The target was thioredoxin-1 from an unclassified Cellulomonas.

Target sequence: MTDAPAVGTVIEAGDSTFRGLVLEASGPVLVDFSAAWCAPCRLVEPLLAEIAATYRGRVRVVRVDTDAHPATAAAFGVVSIPTLYVFSSGEVIRTAIGARPKPELVALIEDVLAAR

Starting nanobody, numbered sequentially: QVQLQESGGGLVQAGGSLRLSCAASGQIDSSWMMGWFRQAPGKEREFVALIMGPADTTYYADSVQGRFTISRDNAETTVYLQMNSLKPEDTAVYYCNAQRINTGRSARVPSYWGQGTQVTVSS

In silico complex, binder last:
Amino acid sequence: MTDAPAVGTVIEAGDSTFRGLVLEASGPVLVDFSAAWCAPCRLVEPLLAEIAATYRGRVRVVRVDTDAHPATAAAFGVVSIPTLYVFSSGEVIRTAIGARPKPELVALIEDVLAAR
Amino acid sequence: QVQLQESGGGLVQAGGSLRLSCAASGQIDSSWMMGWFRQAPGKEREFVALIMGPADTTYYADSVQGRFTISRDNAETTVYLQMNSLKPEDTAVYYCNAQRINTGRSARVPSYWGQGTQVTVSS
């Protein structure tokens, strides 16, 4: 049996691409603010890959490295990592602070999709 | 709570300029994300410009980059949108928005909206 969870596309964004990838996206965007040194962020990474695959075409999943792109993190008030924001049409509509289990992240996403 | 009131809309010829204002009442400061959104008939509301954080960091939709400028006063109670080189495609109702993003908790983030101001750009 070789059924592995589907691996979706988590898109890397930075100070120059955040506007197009996140703020101007046509649907909801789940944004992970993270950094390489952040051990709890590593727990979230595989969950985000699974979510990206499950919600392909419905929710875009983006990662921002806060060390490489501090201006974006500062603009949105990110003071700890991992921090997850859900953007919709340029608004921040949900936040999730810290490493969260997959059922909590899925519930958050389903709530966002149901409200559309 | 927060109340927002837009002003400055109107009819203008293509190539012209308008300046929108958004007066905010209630507990707003520089930690709030504020911005302008617009909705043309038959379309979804879309992001135009945002201003946020103590440094007044700004973002613009690609369609308005270089033509529109968002700013806010020192008291953080009024947000402006200077709209230059207007095009018929800019015709929409323009809405002011404010959000306080709470980074200390996992939460729904409330949005506060004005009633909107009409901008009509004739060719």

All structures and binding effects described here came from computation, not experiment.

## G to K at position 104

Replacing G with K at position 104, in the binder's CDR3, was predicted to improve binding, and this mutant became the baseline. Both residues only grazed target I97, so the contacts did not explain the gain. Removing a flexible glycine may have steadied the loop.

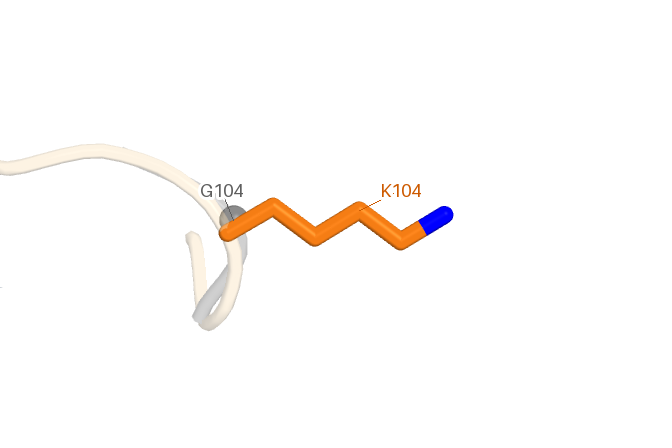
G to K at position 104, with the old residue gray and the new one orange; target residues, blue in close-ups, were too distant to draw. Only one of the repeated predictions is pictured each time, with dashes for its possible hydrogen bonds; the text goes by what most predictions agree on, which may be fewer bonds.

## R to H at position 105

The mutant with R to H at CDR3 position 105 was predicted to bind more weakly and was dropped. The backbone of R105 had hydrogen-bonded to target T95, whereas H105 merely brushed target T95 and I97. Binder T103 also lost its packing against target G77, suggesting a disturbance that spread along the loop.

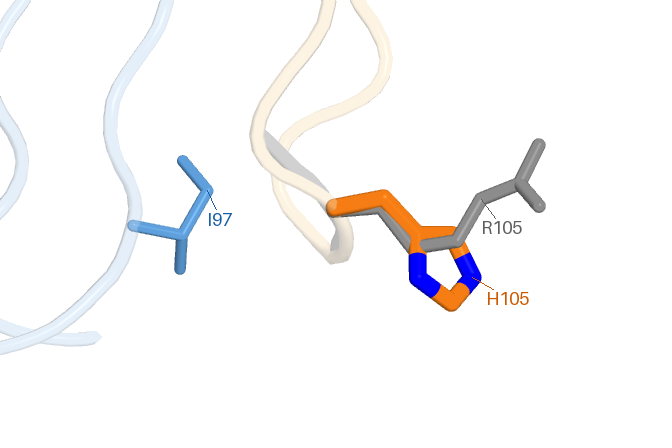
R to H at position 105, beside target I97.

## N to Y at position 97

N to Y at framework position 97 was predicted to impair binding severely, so N stayed. It had made only marginal contact with target E91, yet the mutant could not be placed reliably on the target. There may have been too little room for an aromatic ring.

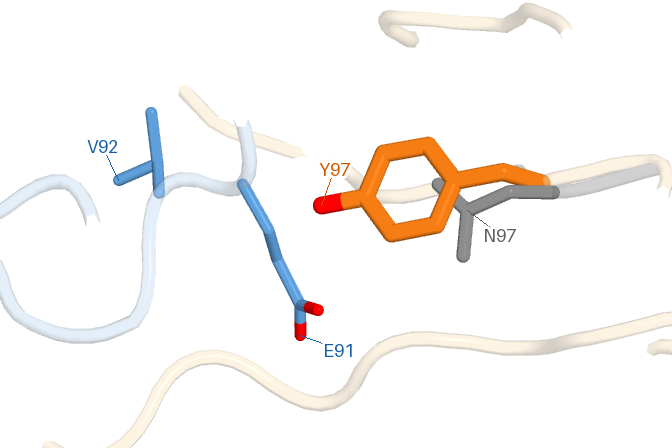
N to Y at position 97, with target E91 and V92.

## I to Y at position 101

Exchanging I for Y at CDR3 position 101 was predicted to weaken binding greatly and was not kept. I101 had rested against target Y85 and V92, good partners for a branched hydrocarbon. No dependable binding geometry emerged with tyrosine, whose longer, hydroxyl-tipped side chain probably fitted this patch poorly.

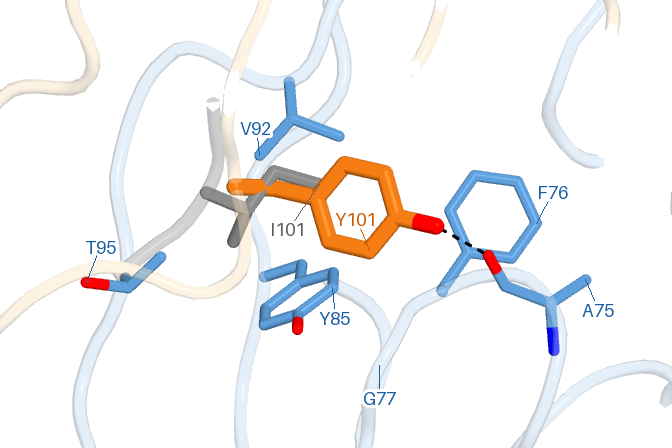
I to Y at position 101, among target F76, Y85, V92 and T95.

## S to E at position 106

With S to E at CDR3 position 106, the nanobody was predicted to bind far more weakly, and the baseline stood. S106 had packed against target A96 and hydrogen-bonded to the backbone of target I97. E106 instead formed a salt bridge with target R100 but lay near the negative target E104.

Binder R105 traded its backbone bond to target T95 for one to I97 and approached the positive target R100, while binder D62 neared the like-charged target E24. Binder F37 and T103 lost their packing on target E91 and G77, respectively. Repulsion and lost packing apparently outweighed the new salt bridge.

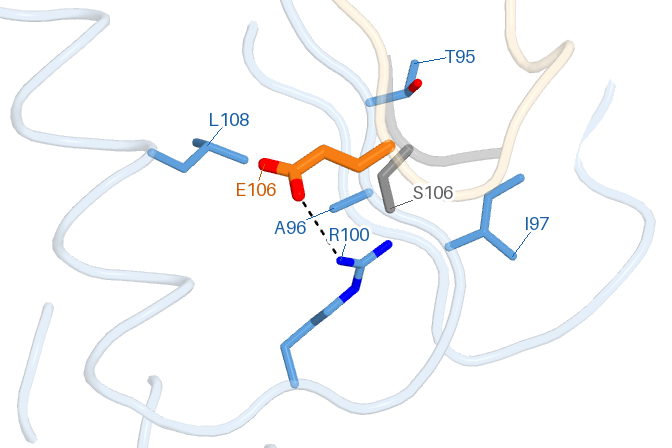
S to E at position 106, with target T95, A96, I97 and R100.

## S to T at position 111

S to T at CDR3 position 111 was predicted to impair binding sharply and was discarded. Threonine preserved serine's hydrogen bond to target E91 and added packing against it, leaving the loss unexplained by contacts. Its branching next to the backbone may have strained the loop.

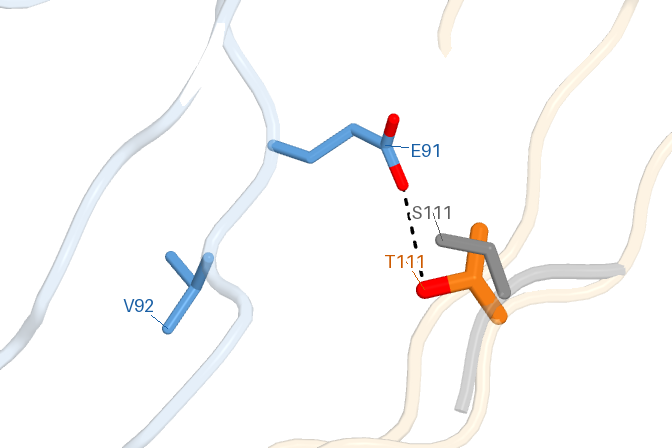
S to T at position 111, beside target E91 and V92.

## Y to H at position 59

Replacing Y with H at CDR2 position 59 was predicted to weaken binding greatly, so Y remained. Its ring had lain against a hydrophobic patch of target F18, L23 and F76. The mutant had no trustworthy placement, plausibly because a smaller, more polar ring covered that patch poorly.

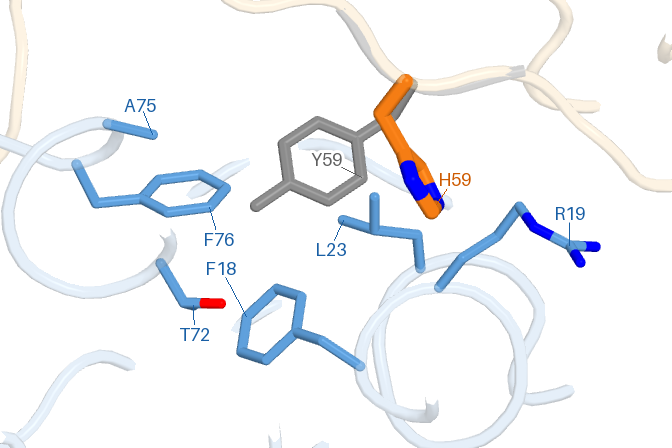
Y to H at position 59, overlaid on the baseline pose near target F18, L23 and F76.

## T to Y at position 103

The mutant carrying T to Y at CDR3 position 103 was predicted to bind more weakly and was set aside. Either side chain packed against target G77, and binder Q65 gained a hydrogen bond to target R19. These contacts offered no reason for the decline.

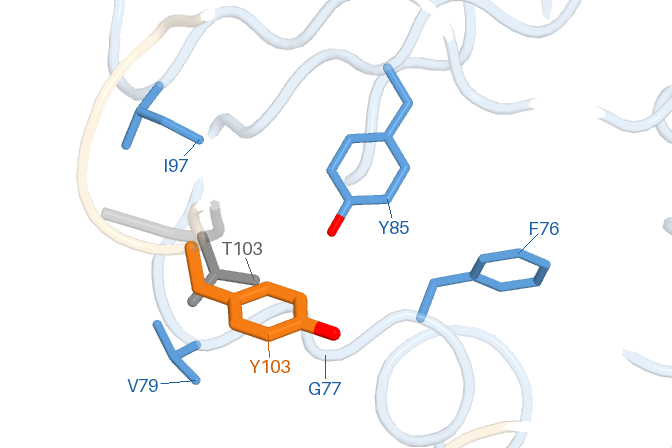
T to Y at position 103, with target F76, G77, V79 and Y85.

## P to S at position 54

P to S at CDR2 position 54 was predicted to impair binding and was not adopted. Neither residue touched the target consistently. Elsewhere, binder Y59 gained packing on target A75, while binder D62 came near the similarly charged target E24. That repulsion, or the loss of proline's rigidity, could have been responsible.

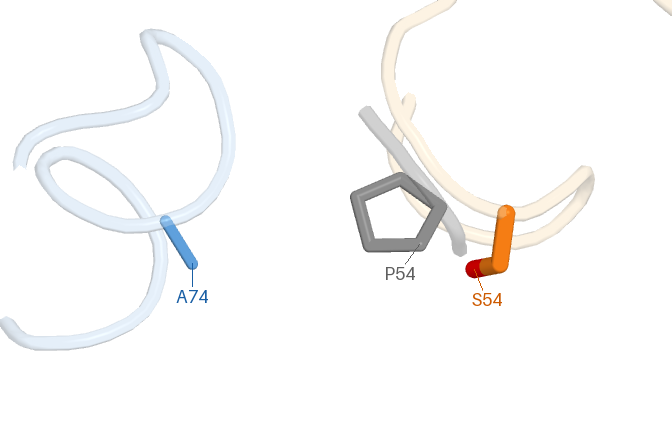
P to S at position 54, near target A74.

## N to K at position 102

Changing N to K at CDR3 position 102 was predicted to weaken binding, leaving the baseline unchanged. N102 had skimmed target T95 and I97, while lysine found no lasting partner. Losing such faint contacts was a thin explanation; asparagine may also have helped shape the loop.

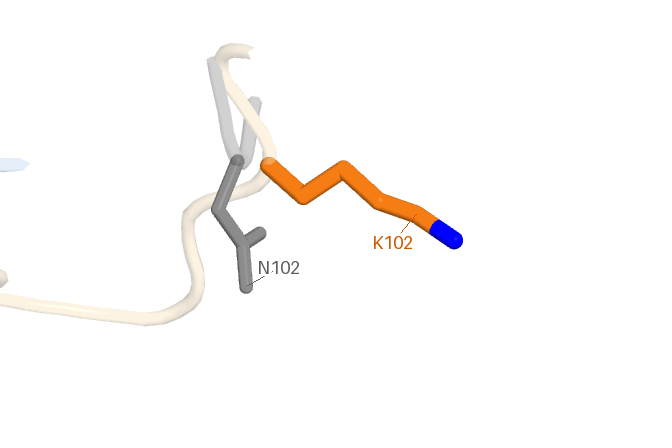
N to K at position 102, with no target residue near enough to draw.

## S to H at position 111

S to H at position 111 gave a mutant predicted to bind far more weakly, and serine was retained. Serine had hydrogen-bonded to target E91, but with histidine no reliable complex emerged. Together with the threonine result, this suggested a site with little tolerance for anything larger than serine.

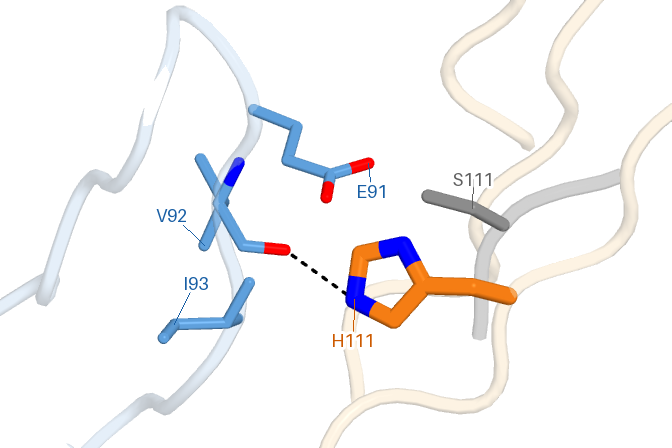
S to H at position 111, with target E91, V92 and I93.

## V to Y at position 109

V to Y at CDR3 position 109 was predicted to impair binding heavily and was rejected. V109 had nestled against target V92, I93 and R94, pairing backbone to backbone with I93 as neighboring strands do. The mutant's position on the target was uncertain; a bulky ring may have prevented this close pairing.

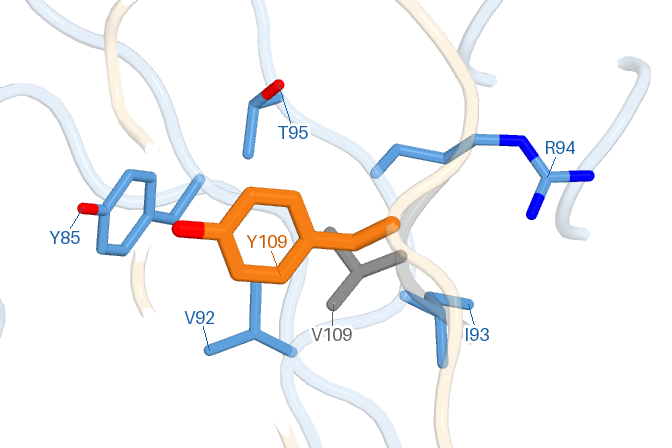
V to Y at position 109, alongside target Y85, V92, I93 and R94.

## K to S at position 104

Replacing K with S at position 104 was predicted to leave binding about the same, and K stayed. Lysine's glancing contact with target I97 disappeared, and serine made no stable contact of its own. The earlier gain therefore seemed to depend on neither lysine's charge nor its length.

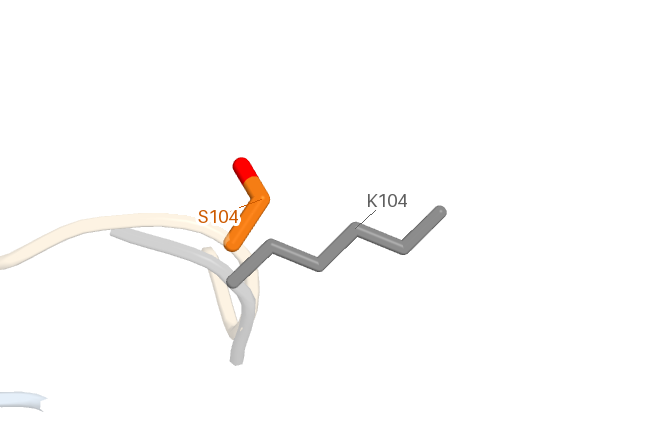
K to S at position 104, with no target residue within drawing range.

## Y to D at position 59

Y to D at position 59 was predicted to weaken binding drastically and was not carried forward. Tyrosine had covered target F18, L23 and F76, whereas the aspartate mutant yielded no credible complex. A short, charged side chain would probably shield these nonpolar residues poorly and be costly to remove from water.

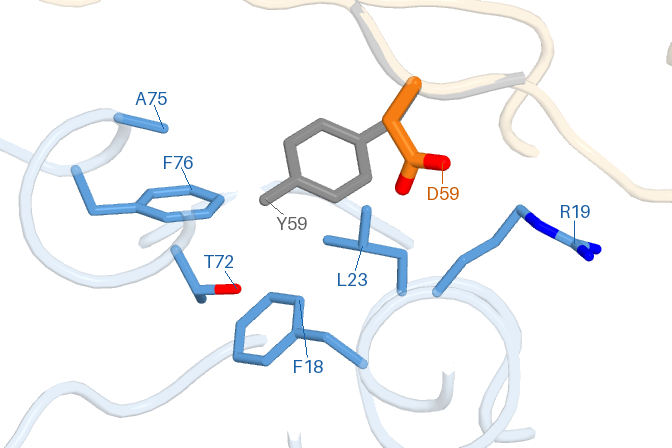
Y to D at position 59, superimposed on the baseline pose by target F18, L23 and F76.

## M to V at position 52

The mutant with M to V at CDR2 position 52 was predicted to bind more tightly and became the baseline, retaining K104. Valine packed against the same target helix residues as methionine, A75 and F76. With the partners unchanged, the cause was uncertain, but a compact, less flexible hydrophobic side chain may have given up less freedom on binding.

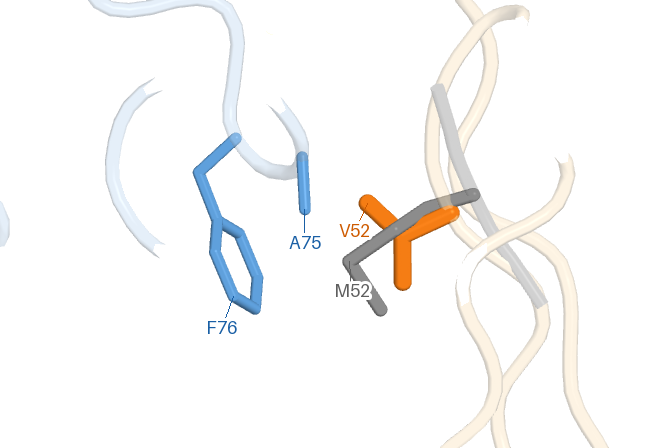
M to V at position 52, beside target A75 and F76.

## K to Y at position 104

K to Y at position 104 made little difference to predicted binding, so the baseline kept K. Tyrosine, like lysine, only brushed target I97. The similar results for K, S and Y supported the inference that losing glycine mattered more than what replaced it.

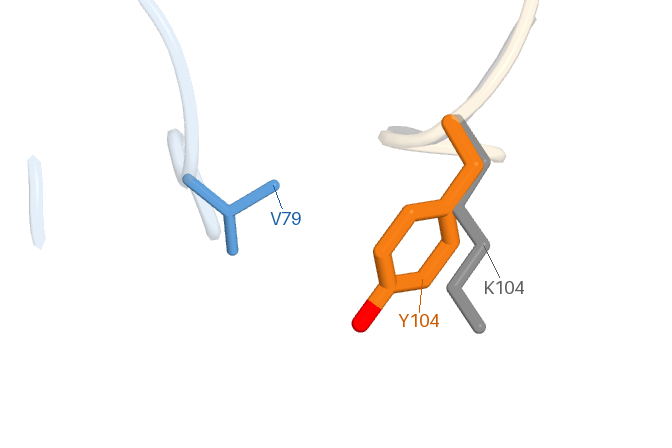
K to Y at position 104, near target V79.

## Y to G at position 59

Y to G at position 59 was predicted to impair binding severely and was dropped. In this baseline, Y59 had packed against target L23 and F76. Glycine left no side chain to do so, and the mutant could not be positioned with confidence. As with H and D, the likely cause was lost hydrophobic coverage.

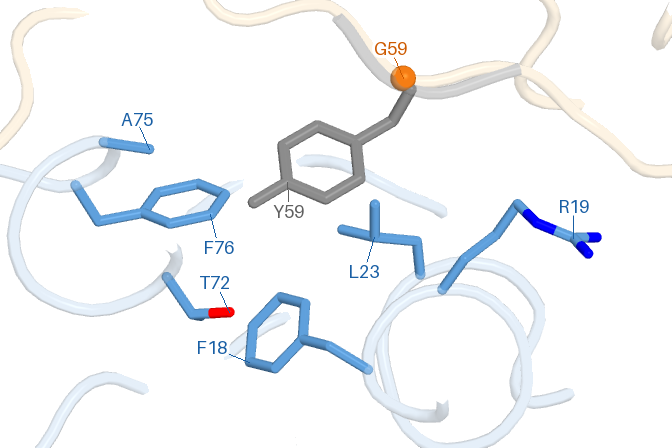
Y to G at position 59, laid onto the baseline pose with target F18, L23 and F76.

## The final design and what the target favored

The best design combined G to K at position 104 with M to V at position 52 and was predicted to bind far more tightly than the starting nanobody, with a confidently modelled interface.

Final sequence: QVQLQESGGGLVQAGGSLRLSCAASGQIDSSWMMGWFRQAPGKEREFVALIVGPADTTYYADSVQGRFTISRDNAETTVYLQMNSLKPEDTAVYYCNAQRINTKRSARVPSYWGQGTQVTVSS

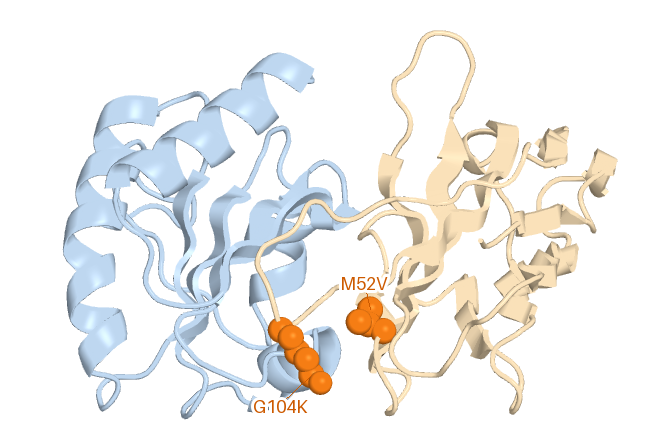
The final complex, with the target pale blue, the binder pale orange, and the replaced side chains V52 and K104 as orange spheres.

The predictions favored hydrophobic coverage of the target's helical patch at L23, A75 and F76, with a large aromatic side chain at binder position 59 and a compact aliphatic one at 52. Along the target's strands, they favored branched aliphatic residues at binder 101 and 109, small hydrogen-bonding serines at 106 and 111, and R105 with its backbone bond to target T95. Binder F37, F47, Q99 and A107, and the salt bridge from binder D62 to target R19, also formed part of the interface but went untested.

Binder position 104 accepted varied side chains in place of glycine, while P54, N102 and T103 each fared better than the one alternative tried. The predictions argued against added bulk at binder positions 97, 101, 109 and 111, smaller or more polar residues at 59, and glutamate at 106 near target E104.